Fitting an antibody to a mixed surface on a transposase

How can one antibody satisfy greasy side chains, charged groups and exposed backbone all at once? That is the problem posed by this site on a transposase from Streptosporangiaceae. Its nonpolar patches offer surface to bury, but any polar group covered along with them gives up water and needs a new partner.

Target sequence: MVTWHGPDGIQIDAITLDQRAVLKITQQINGRTYTLGYCRHPREVAVYVDLADLVEVIPFPQGHRLASRPS

Starting antibody Fv: VH: EVQLVQSGPELKKPGASVKVSCKASGYSSTLGNINWVRQAPGQGLEWMGWIRSYDYEPTYADDFKGRFVFSLDTSVSTAYLQISSLKAEDTAVYYCERNRPLLNWGQGTLVTVSS VL: DIQVTQSPSSLSASVGDRVTITCITSTDVFHFMNWYQQKPGKVPKLLISGAMHLRPGVPSRFSGSGSGTDFTLTISSLQPEDVATYYCLQEDSYPLTFGQGTKVEIK

Predicted complex (target, then binder):
Amino acid sequence: MVTWHGPDGIQIDAITLDQRAVLKITQQINGRTYTLGYCRHPREVAVYVDLADLVEVIPFPQGHRLASRPS
Amino acid sequence: EVQLVQSGPELKKPGASVKVSCKASGYSSTLGNINWVRQAPGQGLEWMGWIRSYDYEPTYADDFKGRFVFSLDTSVSTAYLQISSLKAEDTAVYYCERNRPLLNWGQGTLVTVSS
Amino acid sequence: DIQVTQSPSSLSASVGDRVTITCITSTDVFHFMNWYQQKPGKVPKLLISGAMHLRPGVPSRFSGSGSGTDFTLTISSLQPEDVATYYCLQEDSYPLTFGQGTKVEIK
């Protein structure tokens, strides 16, 4: 499982949902985890967080991190 | 925790211009990506488009291409919506929202356009 | 553009009633559906993201379900403070599109 962390408790996980690969964006608030949403492509993470603030926890085929992937 | 404070209400005549501001403040001082939503009196919500803070690239919904211009000034953490050649049908509350999932809404700015 | 058809446009129910609001999209939007509550004179508030995920502080009587093209917001036991207009929003494709809204009132 590939995970990124952002500021303010943001976490992004690569998951399978309903047989499709997606990214799940969550936020930890007061010790609880809440789902902000999903996106299909790493480039779309930028709509939730500033990509420059993300830190990869587990190696993932790159990009800056997500922002350098072509659309 | 990030708060968006919009400029005050505007009363304009048809043909004038208006510039609505949306200032971000709070623990994180980054402006983020700003969406704009319109709500005419008694009507529903309408997504107008957004502007990315990363590269300042705006995206407009079709009905808002032309007279509506989004801009950012990251030095003061402020987004702007400019509407030129105002028409009576532009009378609405205009909301700004930071990032997705459209969670952090500004308080709204009423723009009234009357002859 | 993805059409989002929300129904009903309004409803009136008693305190304690189960209320169901439906949004149907013209194309498959997967789980990319949000639900908003707008109380009279207030800004919209996000209740549910990703079709089913409640935001912090949202009462558990609210729930969301569905995926693909058919989505439902349910209030299991309507309360006086739930008087509002409810909107769905698809976030699958630009332009983002709201449903027309459902005005909920107490009888």

All structures and outcomes here come from computation, not experiment. Antibody residues are marked HC (heavy chain) or LC (light chain), and unmarked residues belong to the target. Numbering is sequential along each chain.

At the start, the heavy chain covers a helical patch at Ala46, Val47 and Tyr48. The light chain lies along the strand from Tyr34 to Tyr38, covers Leu17 and Val22, and meets the charges of Asp18, Arg20 and Arg40.

Step 1. If LC p.Asp28Glu + LC p.Arg55Trp were adopted, would it be worth keeping?

Result: Not especially; predicted binding barely changes. In CDR-L1, LC Glu28 makes the same salt bridge to Arg20 as the shorter aspartate. In CDR-L2, tryptophan rests on Leu36, which arginine only grazed, while HC Asn99 loses contact with Tyr48. The starting design stays.

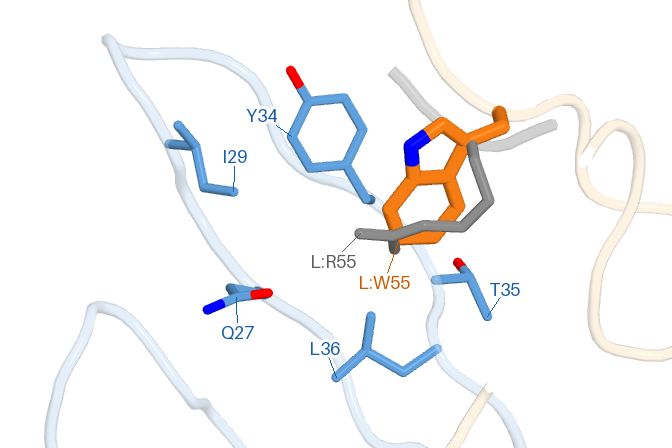
LC p.Arg55Trp near Gln27, Tyr34 and Leu36, with the old side chain gray, the new one orange and target residues blue. Each close-up shows one of several predicted models, with close polar atoms joined by dashes; a bond that most other predictions lack is treated as absent in the text.

Step 2. Would the LC p.Phe32Asn variant bind less well than the starting design?

Result: No, it is predicted to bind better. The CDR-L1 phenylalanine lay against Tyr38, Cys39 and Arg40. Asparagine touches only Tyr38 but hydrogen-bonds to its backbone, so a polar partner probably suits this spot better than a broad ring. LC Phe30 also settles onto Tyr38, and LC Ser49 trades its bond to the Leu36 backbone for packing. This becomes the best design so far.

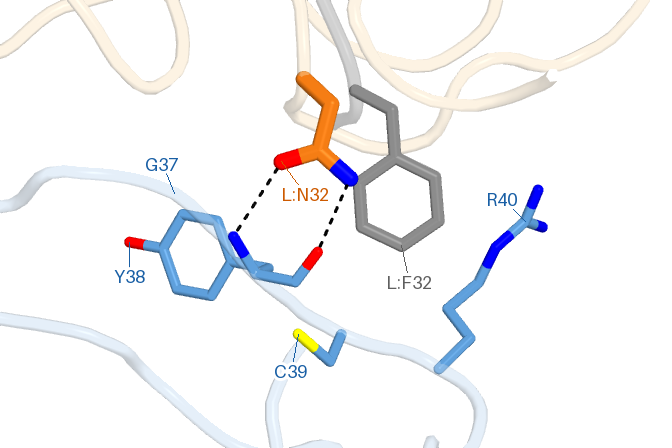
LC p.Phe32Asn beside Tyr38, Cys39 and Arg40.

Step 3. Does HC p.Leu31Asn + LC p.His31Tyr + LC p.Leu54Gly enhance binding?

Result: Yes, the prediction improves, and all three are carried forward. LC Tyr31 keeps histidine's contacts with Leu17 and Tyr38 and its hydrogen bond to Asp18, and now also lies against Asp18. A ring with a polar tip seems well matched to such mixed neighbors. HC Asn31 just reaches Asp50, and LC Gly54 skims Tyr34 as leucine did. Elsewhere, HC Ser28 bonds to Asp8 and LC Arg55 to Gln27. No single substitution can claim the gain.

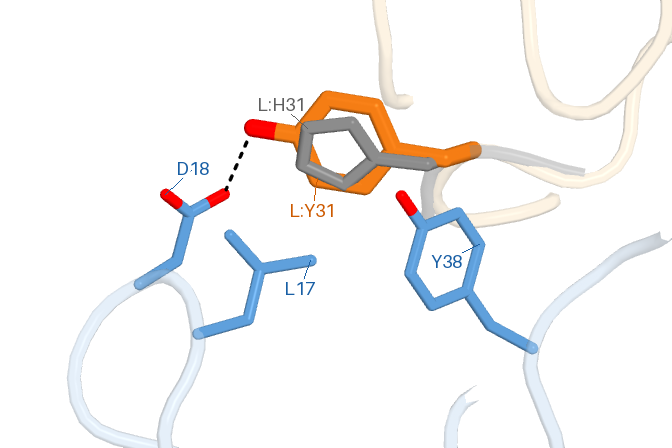
LC p.His31Tyr among Leu17, Asp18 and Tyr38.

Step 4. Can HC p.Pro101Val + LC p.His53Asp + LC p.Glu91Asp out-bind the best design so far?

Result: No, it is predicted to fall short and is dropped. HC Val101 covers Leu36 and Tyr48 as proline did. LC Asp53 exchanges histidine's hydrogen bond to Tyr38 for bonds to Thr35, and LC Asp91 newly bonds to Tyr48. The contacts look favorable and do not explain the decline, though stripping water from carboxylates may cost more than these bonds return.

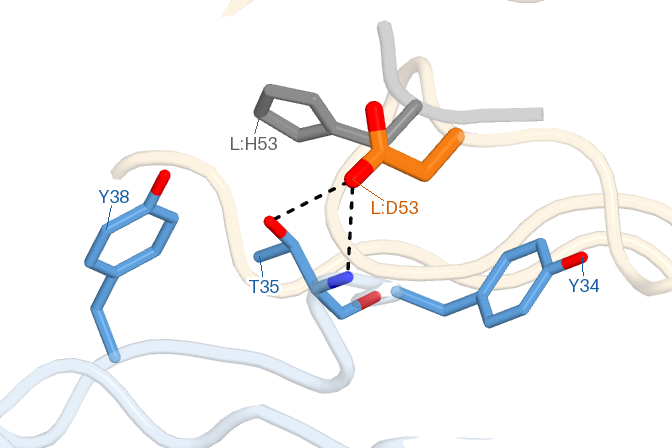
LC p.His53Asp near Tyr34, Thr35 and Tyr38.

Step 5. What consequence does HC p.Pro101Val have on its own?

Result: Predicted binding becomes much weaker, so proline stays. This time the CDR-H3 valine leaves Tyr48 and only brushes Leu36 and Gln27, and HC Ser28 releases Asp8. Proline's ring restricts the backbone and may hold the loop in shape. Valine can make the same contacts, as step 4 shows, but apparently not reliably.

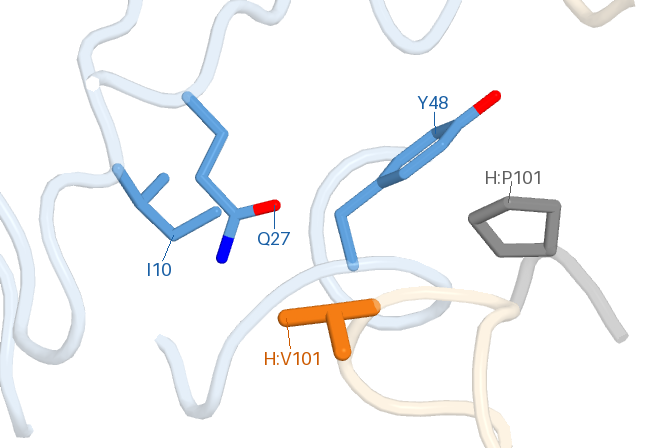
HC p.Pro101Val near Ile10, Gln27 and Tyr48, with the old binder laid onto the new pose.

Step 6. Can you say whether HC p.Leu103Thr raises binding?

Result: It doesn't; it lowers predicted binding and is not kept. This CDR-H3 leucine only grazes Gln27, and threonine makes no lasting contact. So small a change in contacts explains little, but leucine may help support the loop.

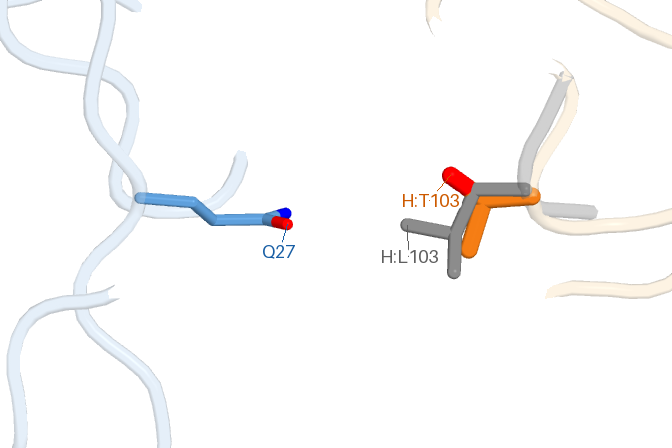
HC p.Leu103Thr near Gln27.

Step 7. If HC p.Arg100Ile + LC p.Tyr31Arg + LC p.His53Ser were adopted, would it be worth keeping?

Result: Not especially; computed binding is about level, and nothing is carried forward. LC Arg31 forms a salt bridge with Asp18 while still covering Leu17 and Tyr38. LC Ser53 bonds to the Thr35 backbone in place of histidine's bond to Tyr38. HC Ile100 retains Tyr48 but loses arginine's packing and backbone pairing with Val47. Gains and losses may be cancelling.

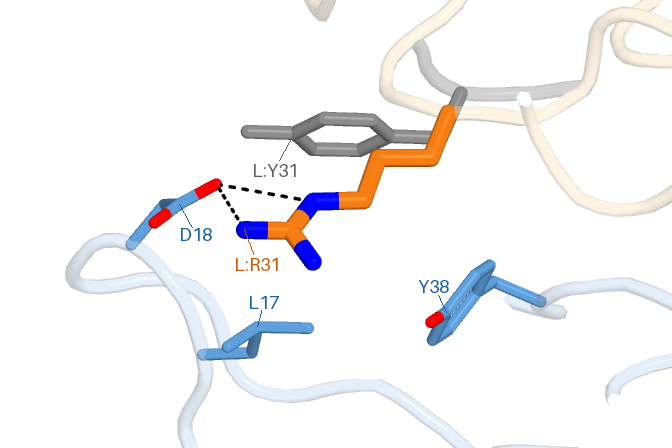
LC p.Tyr31Arg among Leu17, Asp18 and Tyr38.

Step 8. Would LC p.Ser49Gly + LC p.His53Thr bind less well than the best design so far?

Result: No, it is predicted to bind better, and both are kept. LC Thr53 gives up the bond to Tyr38, bonds to Thr35 and extends its packing to Tyr34. With a hydroxyl and a methyl group, threonine plausibly suits both the polar and the nonpolar parts of this strand. In the framework, LC Gly49 loses serine's bond to the Thr35 backbone and its contact with Leu36. HC Ser28 again releases Asp8, so that link appears dispensable.

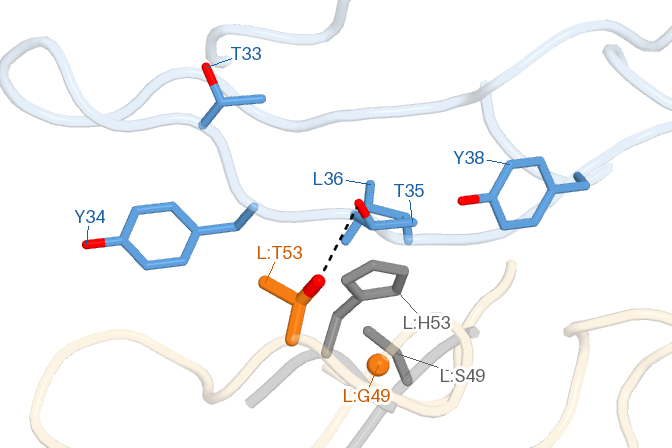
LC p.Ser49Gly + LC p.His53Thr along the strand bearing Tyr34, Thr35, Leu36 and Tyr38.

Step 9. Does HC p.Asn99Gly + HC p.Leu102Glu + LC p.Ser93Ala enhance binding?

Result: No, it sharply reduces predicted binding and is discarded. HC Gly99 has no side chain to lay against Tyr48 as asparagine did. The other two positions have no lasting target contact before or after. Added flexibility and a new charge could each unsettle CDR-H3, but this step cannot separate them.

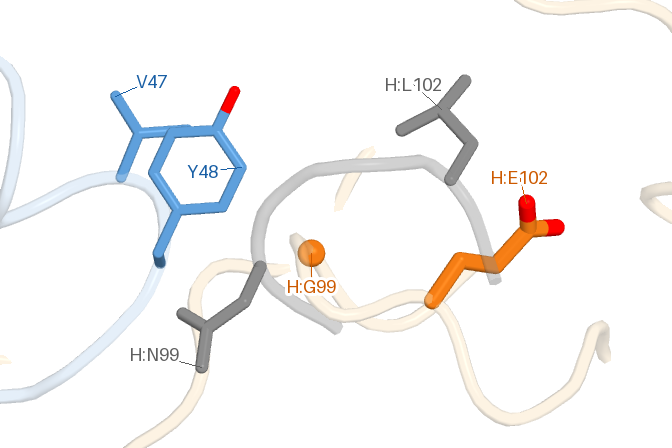
HC p.Asn99Gly + HC p.Leu102Glu, with Val47 and Tyr48.

Step 10. Can HC p.Arg100Leu + HC p.Leu103Thr + LC p.Tyr31Arg out-bind the best design so far?

Result: No, it falls far short in the prediction and is dropped. LC Arg31 again pairs with Asp18. HC Leu100 touches Ile10 and Tyr48 but abandons Val47, backbone bond included, and HC Thr103 loses Gln27. Step 7 absorbs a similar loss at Val47, so the threonine, already unfavorable alone, may share the responsibility.

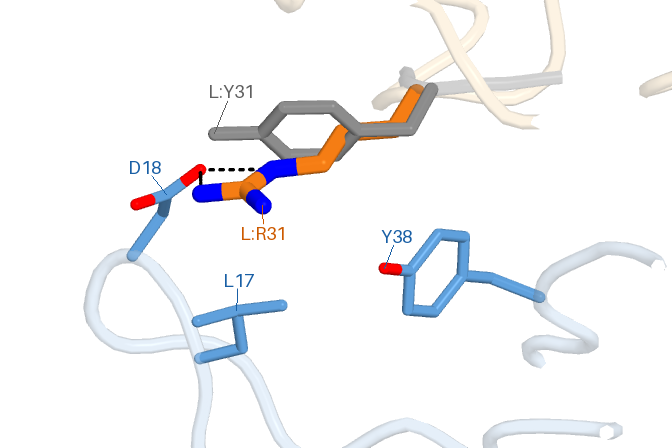
LC p.Tyr31Arg with Leu17, Asp18 and Tyr38.

Step 11. What consequence does HC p.Asn99Leu + LC p.Gly54Leu + LC p.Arg55Met have?

Result: Modelled binding becomes much weaker, and none is kept. HC Leu99 leaves Tyr48 and barely reaches Val47. Beside it, HC Arg100 loses its hold on Val47 and HC Pro101 leaves Leu36. LC Met55 replaces the hydrogen bond to Gln27 with packing on Tyr34, which LC Leu54 merely skims. The extra nonpolar surface seems poor compensation for a disturbed CDR-H3.

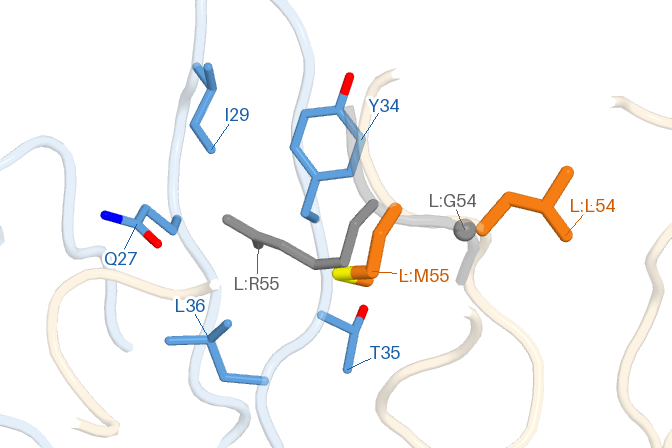
LC p.Gly54Leu + LC p.Arg55Met near Gln27, Tyr34 and Leu36.

Step 12. Can you say whether HC p.Tyr54Gln + HC p.Leu102Glu raises binding?

Result: It doesn't; predicted binding drops steeply, and the pair is set aside. Neither original residue holds the target, and the new ones only brush it, HC Gln54 in CDR-H2 at Ala46 and HC Glu102 at Gln27. The losses lie elsewhere: HC Asn33 releases the Ala46 backbone and HC Arg100 releases Val47. Residues with no contact may still position those that have one.

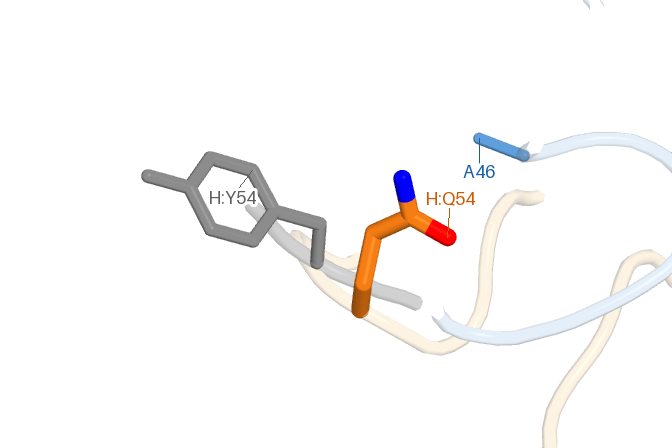
HC p.Tyr54Gln near Ala46.

Step 13. If LC p.Asp28Tyr + LC p.Glu91Asp + LC p.Asp92Thr were adopted, would it be worth keeping?

Result: No, predicted binding declines with it. LC Tyr28 lies against Arg20 but cannot form aspartate's salt bridge. In CDR-L3, LC Thr92 loses the salt bridge to Arg40, and LC Asp91 hardly reaches Tyr48. The target's arginines appear to favor acidic partners, although the bridges are not tested separately.

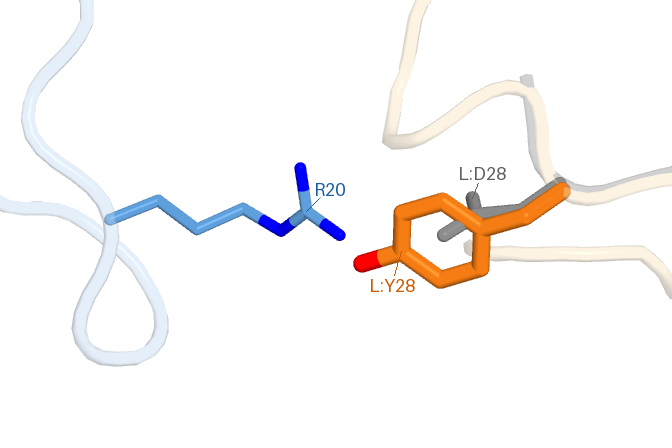
LC p.Asp28Tyr beside Arg20.

Step 14. Would HC p.Leu102Glu + LC p.Thr53Asp bind less well than the best design so far?

Result: Yes, less well by the prediction, so it is dropped. LC Asp53 bonds to both the side chain and the backbone of Thr35 but loses threonine's contact with Tyr34. HC Glu102 now meets the nonpolar Ile29, an unpromising neighbor for a charge. The antibody shifts on the target, and the heavy-chain bonds to the Ala46 and Val47 backbone disappear, as in step 12 with the same glutamate.

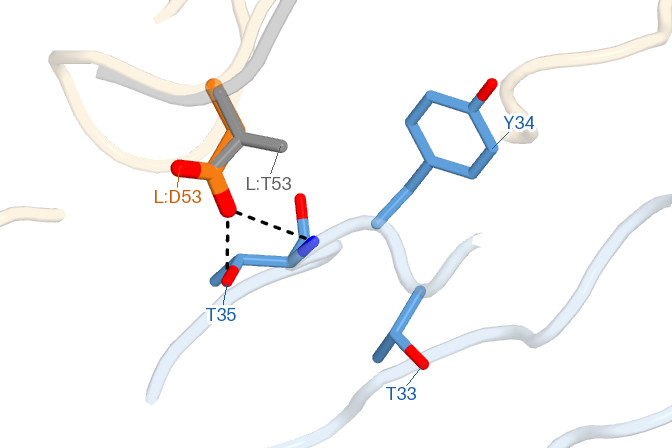
LC p.Thr53Asp near Thr33, Tyr34 and Thr35.

Step 15. Does LC p.Thr53Asp + LC p.Glu91Asp enhance binding?

Result: No, it reduces predicted binding and is not kept. LC Asp53 again gains a bond to the Thr35 backbone and loses Tyr34. LC Asp91 grazes Tyr48, while HC Pro101 comes off that ring. Extra hydrogen bonding does not seem to repay the lost aromatic contacts, though neither aspartate is tested alone.

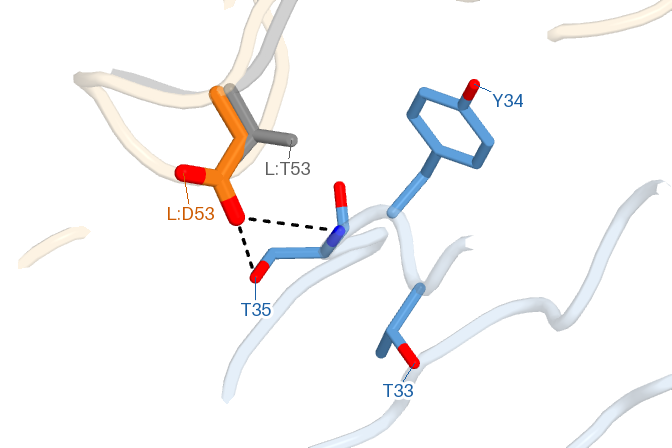
LC p.Thr53Asp beside Thr33, Tyr34 and Thr35.

Step 16. Can HC p.Tyr54Gln + LC p.Gly49Ser out-bind the best design so far?

Result: No, it roughly ties in the prediction, and the design stays as it is. LC Ser49 regains its bond to the Thr35 backbone just as LC Thr53 loses its bond to that residue, perhaps an even trade. HC Gln54 makes no lasting contact. Its apparent harmlessness here points to HC Glu102 as the likelier cause of the drop in step 12.

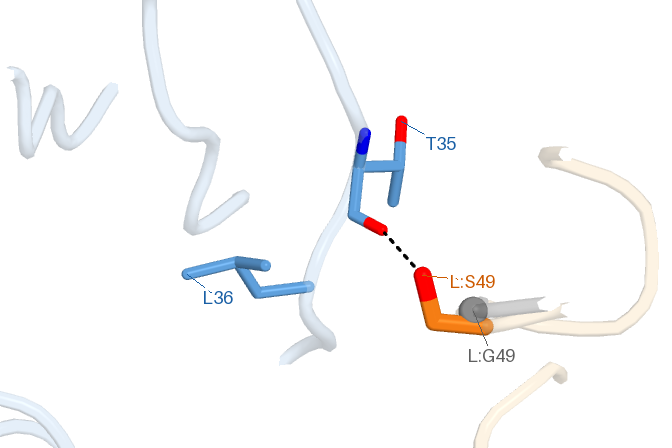
LC p.Gly49Ser near Thr35 and Leu36.

Step 17. What consequence does HC p.Leu103Asp + LC p.Arg55Trp have?

Result: Predicted binding becomes much weaker, and both are rejected. LC Trp55 spreads over Tyr34, Thr35 and Leu36, but the bond to Gln27 goes and LC Thr53 no longer packs against Thr35. HC Asp103 loses leucine's light touch on Gln27. Tryptophan is tolerated in step 1 and HC Leu103 resists a polar replacement in step 6, which casts suspicion on the aspartate. The tryptophan, however, now has different neighbors.

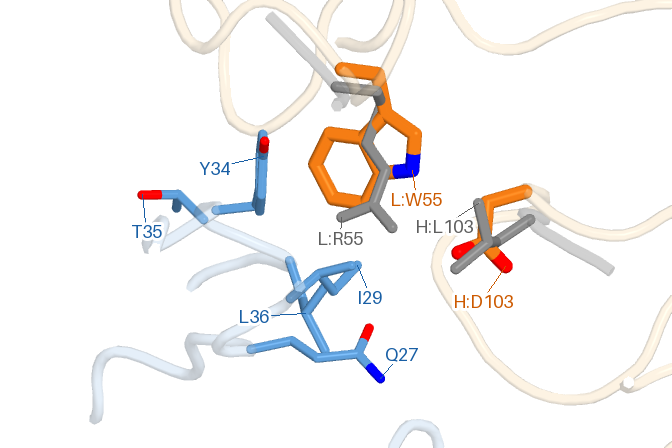
HC p.Leu103Asp + LC p.Arg55Trp, with Gln27, Ile29, Tyr34, Thr35 and Leu36.

The best design overall is the one from step 8, carrying HC p.Leu31Asn + LC p.His31Tyr + LC p.Phe32Asn + LC p.Ser49Gly + LC p.His53Thr + LC p.Leu54Gly. It is predicted to bind far better than the start, with a confidently modelled interface.

Final antibody Fv: VH: EVQLVQSGPELKKPGASVKVSCKASGYSSTNGNINWVRQAPGQGLEWMGWIRSYDYEPTYADDFKGRFVFSLDTSVSTAYLQISSLKAEDTAVYYCERNRPLLNWGQGTLVTVSS VL: DIQVTQSPSSLSASVGDRVTITCITSTDVFYNMNWYQQKPGKVPKLLIGGAMTGRPGVPSRFSGSGSGTDFTLTISSLQPEDVATYYCLQEDSYPLTFGQGTKVEIK

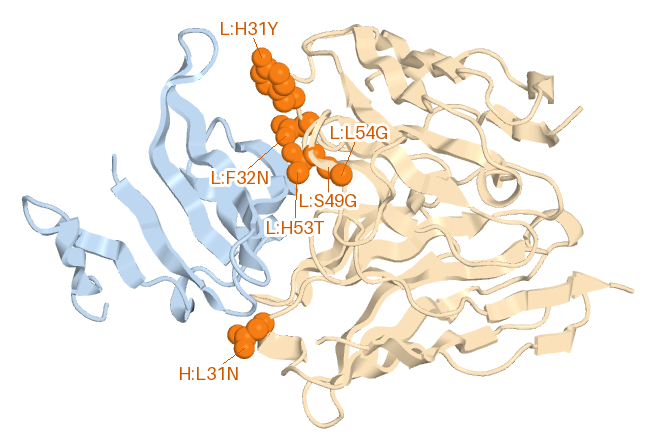
The whole final complex, with the target pale blue, the binder pale orange and side chains that differ from the start as orange spheres.

So what does this target want? At the helical patch, the predictions favor keeping the heavy chain's original fit: HC Asn33 and HC Arg100 bonding to the backbone of Ala46 and Val47, HC Trp50 over Val47, HC Asn99 against Tyr48, and a rigid HC Pro101 on Leu36 and Tyr48.

Along the strand, they favor small, neutral, polar side chains, with LC Asn32 at the Tyr38 backbone and LC Thr53 at Tyr34 and Thr35. Nearby, LC Pro56 covers Tyr34 and LC Arg55 bonds to Gln27. The rings of LC Phe30 and LC Tyr31 cover Leu17 and Tyr38, the tyrosine also bonding to Asp18. Acids at LC 28 and LC 92 answer Arg20 and Arg40.

The predictions discourage replacing HC Pro101 with valine, putting polar or acidic residues in place of HC Leu102 and HC Leu103, and removing the salt bridges to the target's arginines. Variants that replace HC Asn99 or put aspartate at LC 53 or LC 91 also fare poorly, though always alongside other substitutions. Here a new hydrogen bond seems worth having only when the surrounding fit survives it.